Engineer: The target is a DUF6894 domain-containing protein from Microvirga: MRCFFHLVNDHEEIVDNTGIEVHDLESAKDQAQLAITELRHEIGADIDNWSGWRLDIVCSQGTLLHSMSLNNTVH

The starting nanobody is: QVQLVESGGGLVQPGGSLRLSCAASGFNFSDNALTWVRQAPGKGPEWIAVITSLGITYRTDSTKGRFTISRDNAKNTLYLQMTSLKPEDTALYYCAKSDDDGSYRAYRGPGTQVTVSS

Here is the predicted structure of the unmutated complex.
Amino acid sequence: MRCFFHLVNDHEEIVDNTGIEVHDLESAKDQAQLAITELRHEIGADIDNWSGWRLDIVCSQGTLLHSMSLNNTVH
Amino acid sequence: QVQLVESGGGLVQPGGSLRLSCAASGFNFSDNALTWVRQAPGKGPEWIAVITSLGITYRTDSTKGRFTISRDNAKNTLYLQMTSLKPEDTALYYCAKSDDDGSYRAYRGPGTQVTVSS
């Protein structure tokens, strides 16, 4: 299945126009978590507050499948 | 050997546009997040934009949406499209990646100079 990963807050949306092919929703969630980890690793020192930002997983028909907060996934 | 080589910099007038390229080799490009960073004279490094291995992008608010990061995995190349350039954008621009062991921006290129002058 093809999934799209939009980076969103209350004021703006950074749209993924490319998407990726994933096996299922759990694979899409794993890829989303990897992307959040990569974002934090590469720019986490430069960004103090991710409050209100989320990563939305959307199918090819535009249906929201899952939403992950960037602020609440710190380990 | 990891190599990152930037190009496309130069002298441009305010309001102009440039596209920077970062040619990558020596690692699996499609599995790596990549970052554009700039350093102006007398300042510390400033991140500009990041693109994840999935192609998710995030960019610094300071450029006010004038810069767009992209990647072409078939060509192992990272891009930065810059528009509406201002004198304050004058800096050395370089691409970077972290090591697989978590070393923050362990690899970077020598950079390409962008000079915006009226």
């Amino acid at each position: 299945m093809r999934c799209f990963f939009h980076l969103v807050n209350d004021h703006e949306e950074i749209v993924d126009n490319t998407g990726i092919e994933v096996h299922d929703l759990e694979s899409a969630k794993d890829q989303a978590q990897l992307a959040i980890t990569e974002l934090r690793h590469e720019i986490g020192a430069d960004i103090d507050n991710w409050s209100g930002w989320r990563l939305d997983i959307v199918c090819s028909q535009g249906t929201l499948l899952h939403s992950m907060s960037l602020n609440n996934t710190v380990h | 050997q990891v190599q990152l080589v930037e190009s496309g910099g130069g002298l441009v007038q305010p309001g102009g546009s440039l596209r920077l390229s970062c040619a990558a080799s020596g690692f699996n490009f499609s599995d790596n997040a990549l970052t554009w960073v700039r350093q102006a004279p007398g300042k510390g490094p400033e991140w500009i934009a990041v693109i994840t291995s999935l192609g998710i992008t995030y960019r610094t608010d300071s450029t006010k949406g004038r810069f767009t990061i992209s990647r072409d995995n078939a060509k192992n190349t990272l891009y930065l499209q810059m528009t509406s350039l201002k004198p304050e954008d004058t800096a050395l621009y370089y691409c970077a990646k972290s090591d697989d062991d978590g070393s923050y921006r362990a690899y970077r290129g020598p950079g390409t100079q962008v000079t915006v002058s009226s």

Where do they meet?

Analyst: Every structure and binding outcome here is a computed prediction, not a measurement. Numbering runs sequentially along each chain. The target offers an acidic helical stretch, with E38, E42 and D46, beside hydrophobic residues including F5, I14, A35 and L39, and a loop from V15 to G19. The binder's CDR2 covers the hydrophobic patch, and all three CDRs reach the acids.

Engineer: Does S98Y in CDR3 favour binding or disfavour it?

Analyst: Neither, by prediction, so the start remains the current lead. Serine hydrogen-bonds to target H41 and E42. In a shifted pose, tyrosine rests against both and bonds to E42 through its own backbone, apparently an even trade.

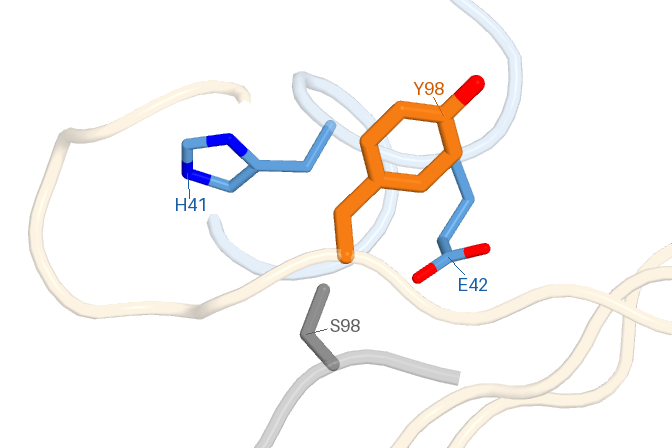
S98Y beside target H41 and E42, with the old side chain gray, the new one orange and target residues blue. The close-ups each come from a single predicted structure, whose polar contacts are dashed; the description keeps to bonds found in a majority of the models.

Engineer: Judge T52Y in CDR2: does predicted binding drop?

Analyst: Yes, it drops. Threonine sits against target A35, E38 and L39, whereas the variant cannot be placed reliably. The ring may be too bulky so near the helix.

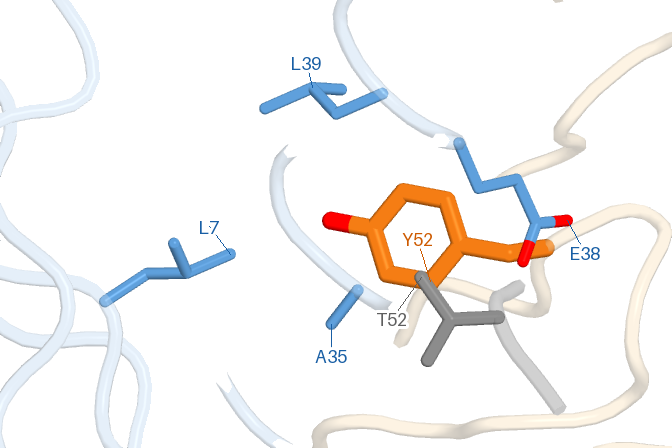
T52Y near target A35, E38 and L39.

Engineer: Does the variant with A33R in CDR1 bind less or more avidly than the current lead?

Analyst: Less avidly, as modelled. Alanine fits against target E38 and E42, and arginine yields no dependable pose. Its charge should suit those acids, so space is plausibly the limit.

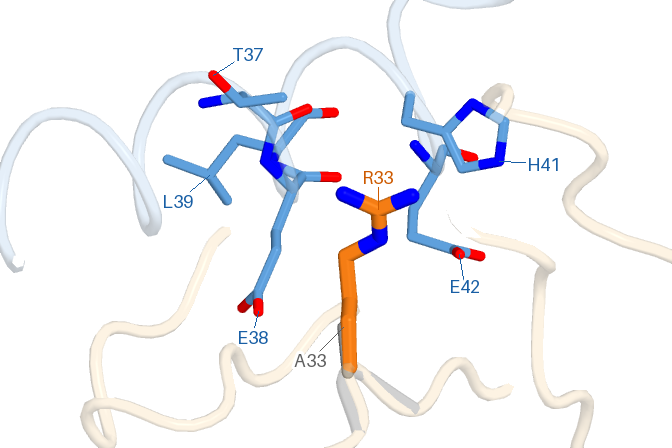
A33R laid onto the earlier pose, near target E38, H41 and E42.

Engineer: Do A33N and the CDR2 mutation L54Y make the binder stickier?

Analyst: No, it is predicted to be less sticky. Binder A33 touches target E38 and E42, and binder L54 touches target I20 and Q31. The variant's placement is uncertain, and neither mutation can be blamed alone.

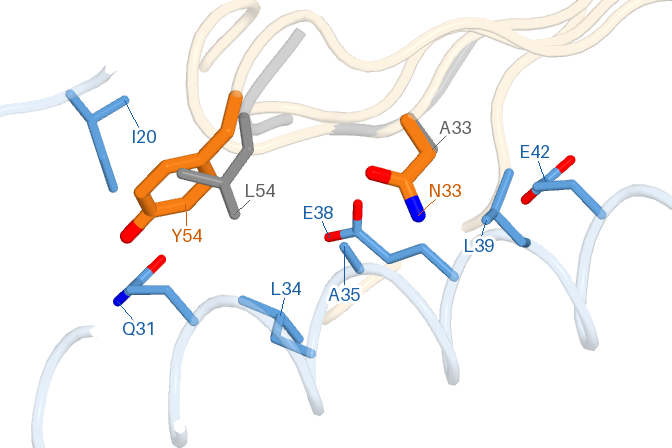
L54Y and A33N laid onto the earlier pose, near target I20, Q31, E38 and E42.

Engineer: Which direction does binding move with R105G in CDR3?

Analyst: The prediction is roughly flat, so arginine stays. Glycine gives up a salt bridge to target D46 and a hydrogen bond to the backbone of target E42, which seem dispensable in this design.

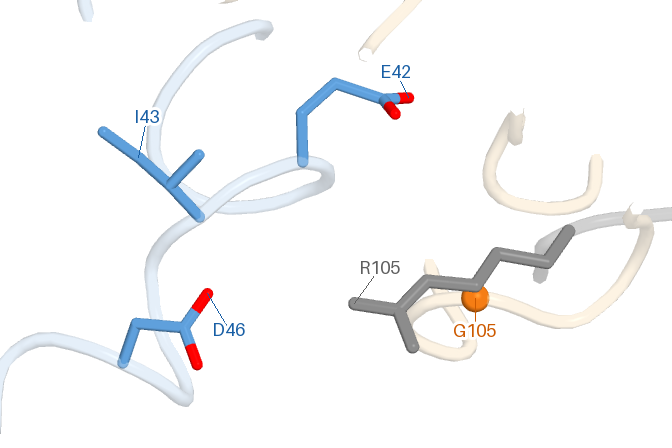
R105G near target E42, I43 and D46.

Engineer: Does Y58W in CDR2, paired with S98L, favour binding or disfavour it?

Analyst: Neither, it seems from the prediction, and the current lead stands. Tyrosine lies among hydrophobic target residues including L7, I14 and I43. As the pose moves, tryptophan keeps L7 and I14, reaches A35 and L39, and hydrogen-bonds to the backbone of F5. Leucine touches target E42 but loses serine's hydrogen bonds, so gains and losses may cancel.

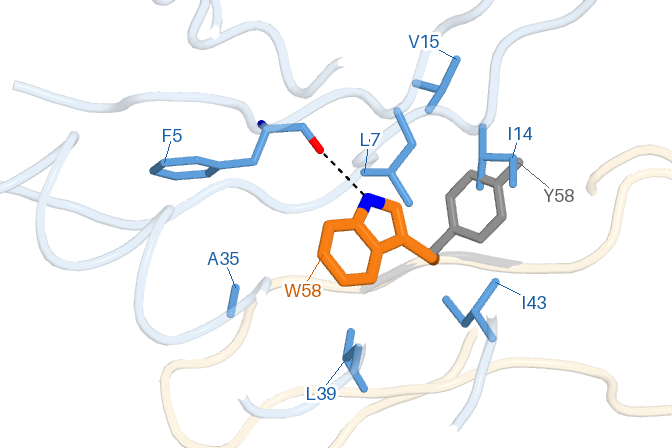
Y58W with the old binder laid onto the new pose, near target F5, L7, I14 and L39.

Engineer: Judge S53N in CDR2: does binding drop?

Analyst: Yes, predicted binding drops. Serine holds target E38 with both backbone and side-chain hydrogen bonds, while the asparagine variant finds no trustworthy placement. The longer side chain may not fit that close pairing.

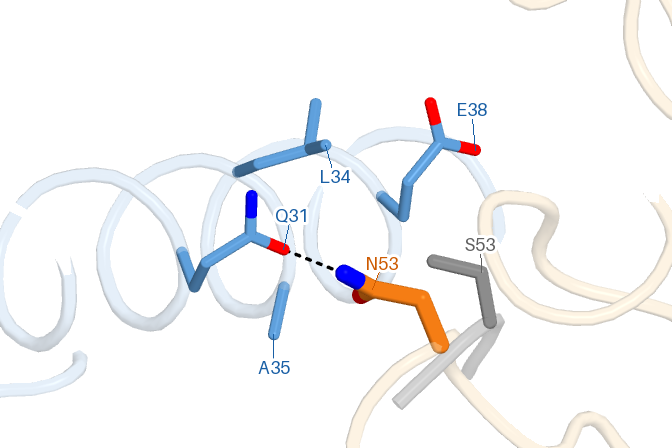
S53N near target L34, A35 and E38.

Engineer: With Y104G in CDR3, does the nanobody bind less or more avidly?

Analyst: More avidly in the prediction, and this becomes the current lead. Tyrosine leans on target E42 and hydrogen-bonds to D46, while glycine makes no lasting contact. The pose shifts, bringing binder V50 and Y58 against target L39. Removing the ring may let CDR2 settle better.

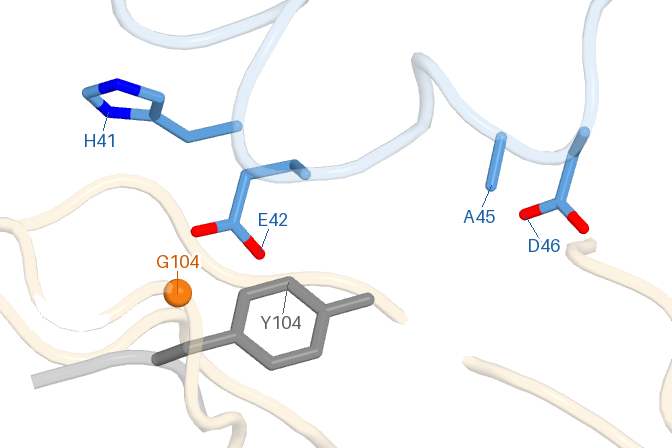
Y104G near target H41, E42, A45 and D46.

Engineer: Does G55T in CDR2 make the binder stickier?

Analyst: No, less sticky, as computed. Glycine only grazes target T18 and I20, whereas threonine hydrogen-bonds to D16 and presses on T18. But the binder moves, and its T35 loses a hydrogen bond to target E42. The added side chain may cost more elsewhere than it earns locally.

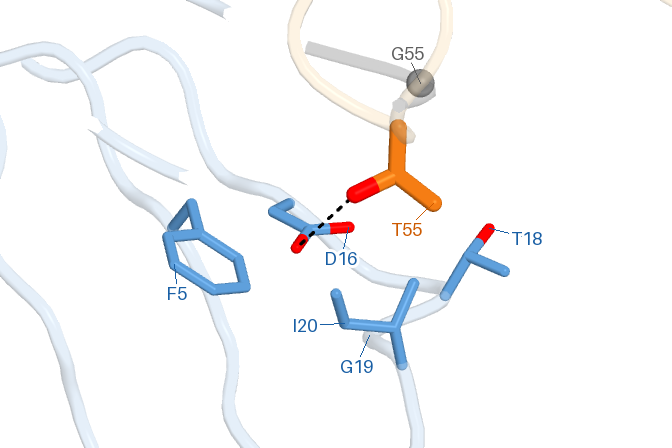
G55T with the old binder laid onto the new pose, near target D16, T18 and I20.

Engineer: Which direction does binding move with T52L and I56R, both in CDR2?

Analyst: Sharply upward in the prediction, so both join the current lead. Threonine 52 now touches only target A35, while leucine spans A35, E38 and L39. Arginine keeps isoleucine's contacts with target F5, D16 and I20, adds G19, Q31 and A35, and hydrogen-bonds to the Q31 backbone. Binder T57 also gains a backbone hydrogen bond to target N17. The longer side chains plausibly fill the space between helix and loop, though this step cannot divide the credit.

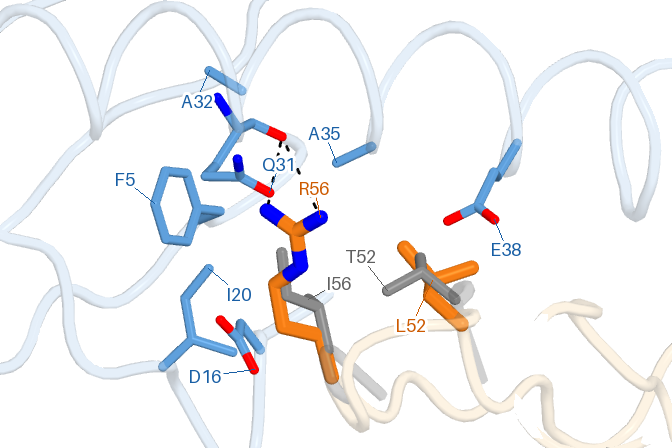
I56R and T52L near target F5, D16, I20, Q31, A35 and E38.

Engineer: Do R56I and R105Y together favour binding or disfavour it?

Analyst: They disfavour it, as modelled. Isoleucine no longer reaches target G19, Q31 or A35, and binder T57 loses its backbone bonds to target N17. Tyrosine hydrogen-bonds to target D46 but cannot replace arginine's salt bridge. Either mutation could contribute.

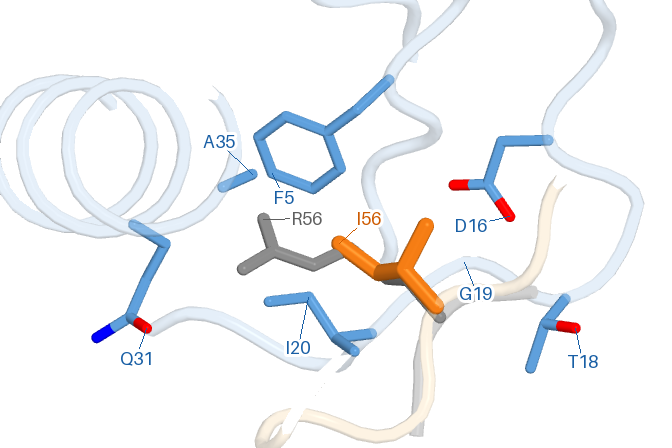
R56I near target F5, D16, G19, Q31 and A35.

Engineer: Judge L34P in CDR1 with Y58F: does binding drop?

Analyst: Yes, the predicted drop is large. Phenylalanine still lies against target F5, I14, D16 and L39, but has no hydroxyl and loses the hydrogen bond to the F5 backbone. Binder L34 merely brushes target E42, and proline makes no stable contact. Proline could distort the backbone, since neighbouring binder T35 loses its bond to E42, but the two effects cannot be separated.

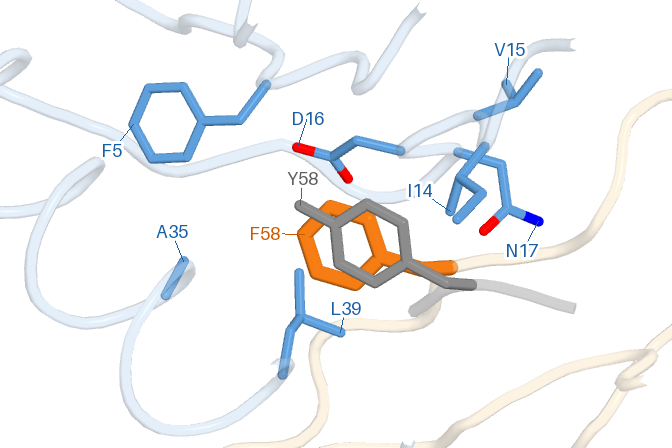
Y58F near target F5, I14, D16 and L39.

Engineer: Does the variant with L34M and R56I bind less or more avidly than the current lead?

Analyst: Far less avidly, by prediction. Isoleucine gives up target Q31 and A35, and binder T57 again loses its bonds to target N17. Methionine, like the leucine it replaces, has little to do with the target, so any effect it has probably passes through the nanobody's own fold.

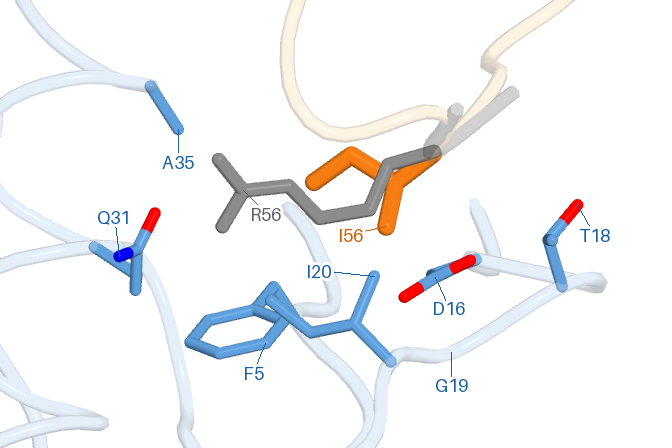
R56I near target D16, I20, Q31 and A35.

Engineer: Do K97R and S103V in CDR3 make the binder stickier?

Analyst: Yes, it is predicted to be stickier, and both enter the current lead. Lysine and arginine alike only skim target E42, and neither serine nor valine holds a target contact. Binder S98 gains a contact with target H41, but the contacts do not really explain the improvement or show which mutation matters.

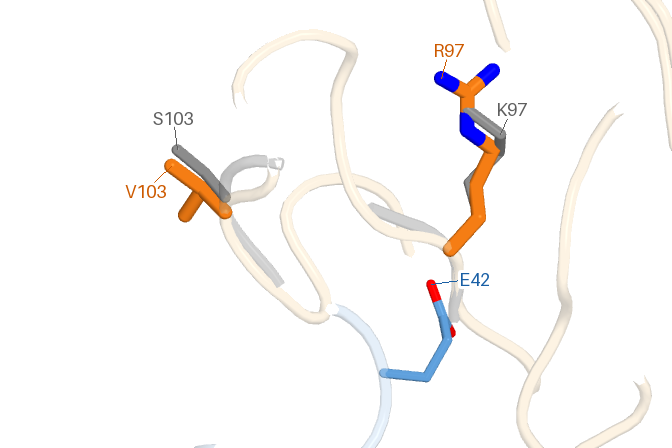
K97R and S103V with target E42.

Engineer: Which direction does binding move with A33N and L54Q?

Analyst: Steeply downward, as computed. Asparagine gains a hydrogen bond to target E42 but loses alanine's contact with E38, while glutamine touches target L34 as leucine does. Binder S53 and S98 lose their backbone hydrogen bonds to target E38 and E42, respectively. Crowding at position 33 would fit the earlier steps, though L54Q may share the blame.

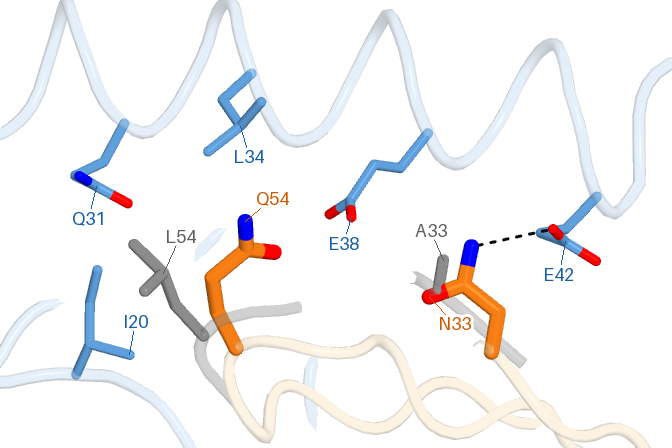
A33N and L54Q near target L34, E38 and E42.

Engineer: Does Y58S favour binding or disfavour it?

Analyst: It strongly disfavours it in the prediction. Tyrosine bonds to the backbone of target F5 and covers I14, V15, D16 and L39. With serine, no reliable pose emerges. Serine retains a hydroxyl, but is probably too short to deliver it or cover the hydrophobic surface.

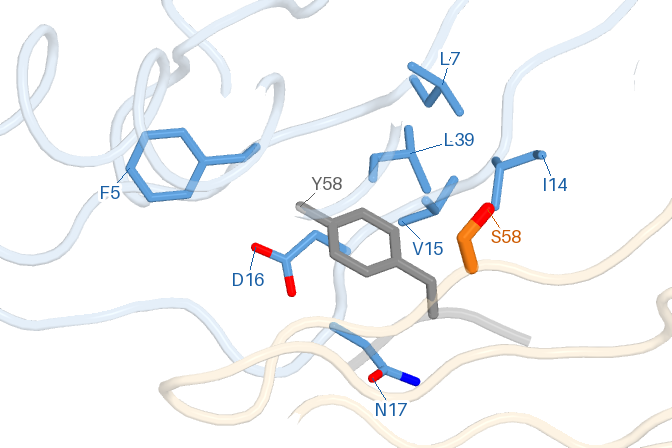
Y58S near target F5, I14, V15, D16 and L39.

Engineer: Judge R56I on its own: does binding drop?

Analyst: Yes, modelled binding drops. Isoleucine keeps target F5, D16, G19 and I20, but loses A35 and Q31, including the hydrogen bond to the Q31 backbone. This isolates a contribution from arginine, probably because it is long enough to link the target's loop and helix.

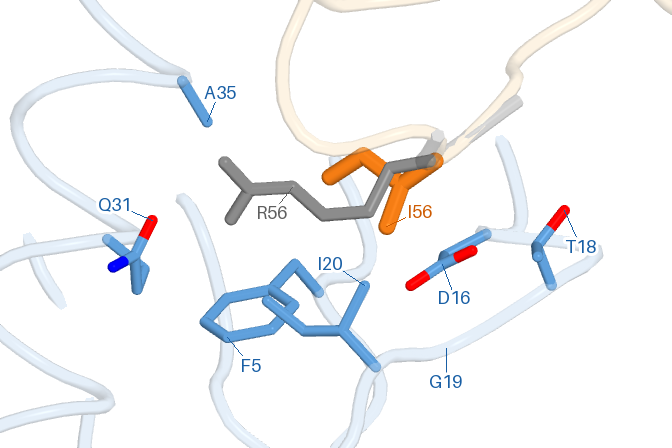
R56I near target F5, G19, I20, Q31 and A35.

Engineer: With R56I and R105L together, does the nanobody bind less or more avidly than the current lead?

Analyst: Far less avidly, as predicted. Isoleucine again loses target Q31 and A35, and leucine forfeits the salt bridge to target D46 and the bond to the E42 backbone. The fall exceeds that of R56I alone, suggesting that position 105 matters here. Since glycine is tolerated there in the starting design, the cost may depend on the other mutations, or on leucine itself beside an acid.

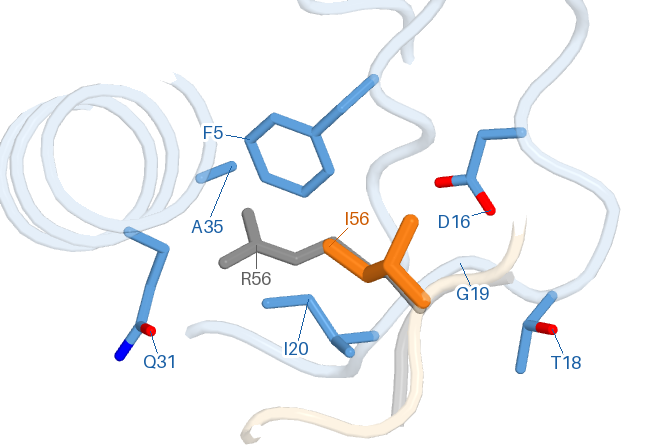
R56I near target F5, D16, Q31 and A35.

Engineer: Do S53T and T57M in CDR2 make the binder stickier?

Analyst: No, it is expected to be less sticky. Threonine 53 keeps serine's hydrogen bonds to target E38. Methionine 57 rests on target T18, but loses threonine's hydrogen bond to it and the backbone pairing with target N17. The loosened loop is a plausible cause, though neither mutation is isolated.

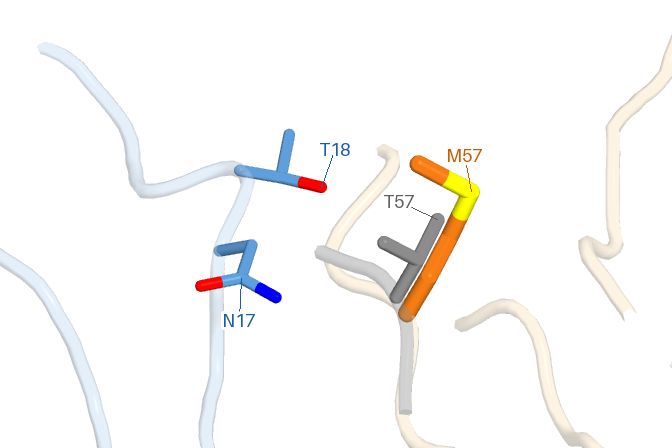
T57M near target N17 and T18.

Engineer: Which design ranks highest overall?

Analyst: The one carrying T52L, I56R, K97R, S103V and Y104G, which is predicted to bind far better than the start, with a confidently modelled interface: QVQLVESGGGLVQPGGSLRLSCAASGFNFSDNALTWVRQAPGKGPEWIAVILSLGRTYRTDSTKGRFTISRDNAKNTLYLQMTSLKPEDTALYYCARSDDDGVGRAYRGPGTQVTVSS

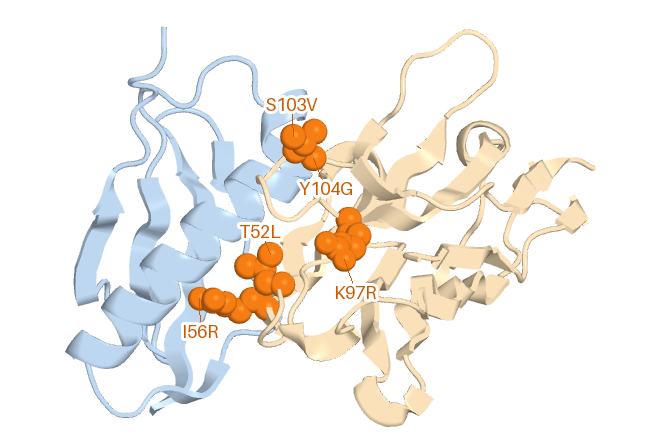
The whole final complex, with the target pale blue, the binder pale orange and side chains that differ from the start as orange spheres.

Engineer: What does this target want from a binder?

Analyst: The predictions favour a CDR2 that spans the target's helix and loop. The clearest preferences are a long arginine at binder position 56, reaching the backbone of target Q31, and a large aromatic at 58 that covers I14 and L39 and can hydrogen-bond to the F5 backbone. Alongside them, the best design has a mid-sized hydrophobic leucine at 52, a small hydroxyl at 53 for target E38, and threonine at 57 against target N17 and T18.

Along the acidic stretch, binder T35 and S98 hydrogen-bond to target E42, and binder R105 pairs with target D46, although its value seems to depend on context. Small residues are favoured at binder positions 33, 55 and 104, even where a larger one offers an extra hydrogen bond.

The predictions argue against tyrosine at 52, asparagine at 53, serine at 58, and arginine at 33 despite the nearby acids. Binder L34 is also best left alone, though its replacements fare badly only in pairs that do not isolate them.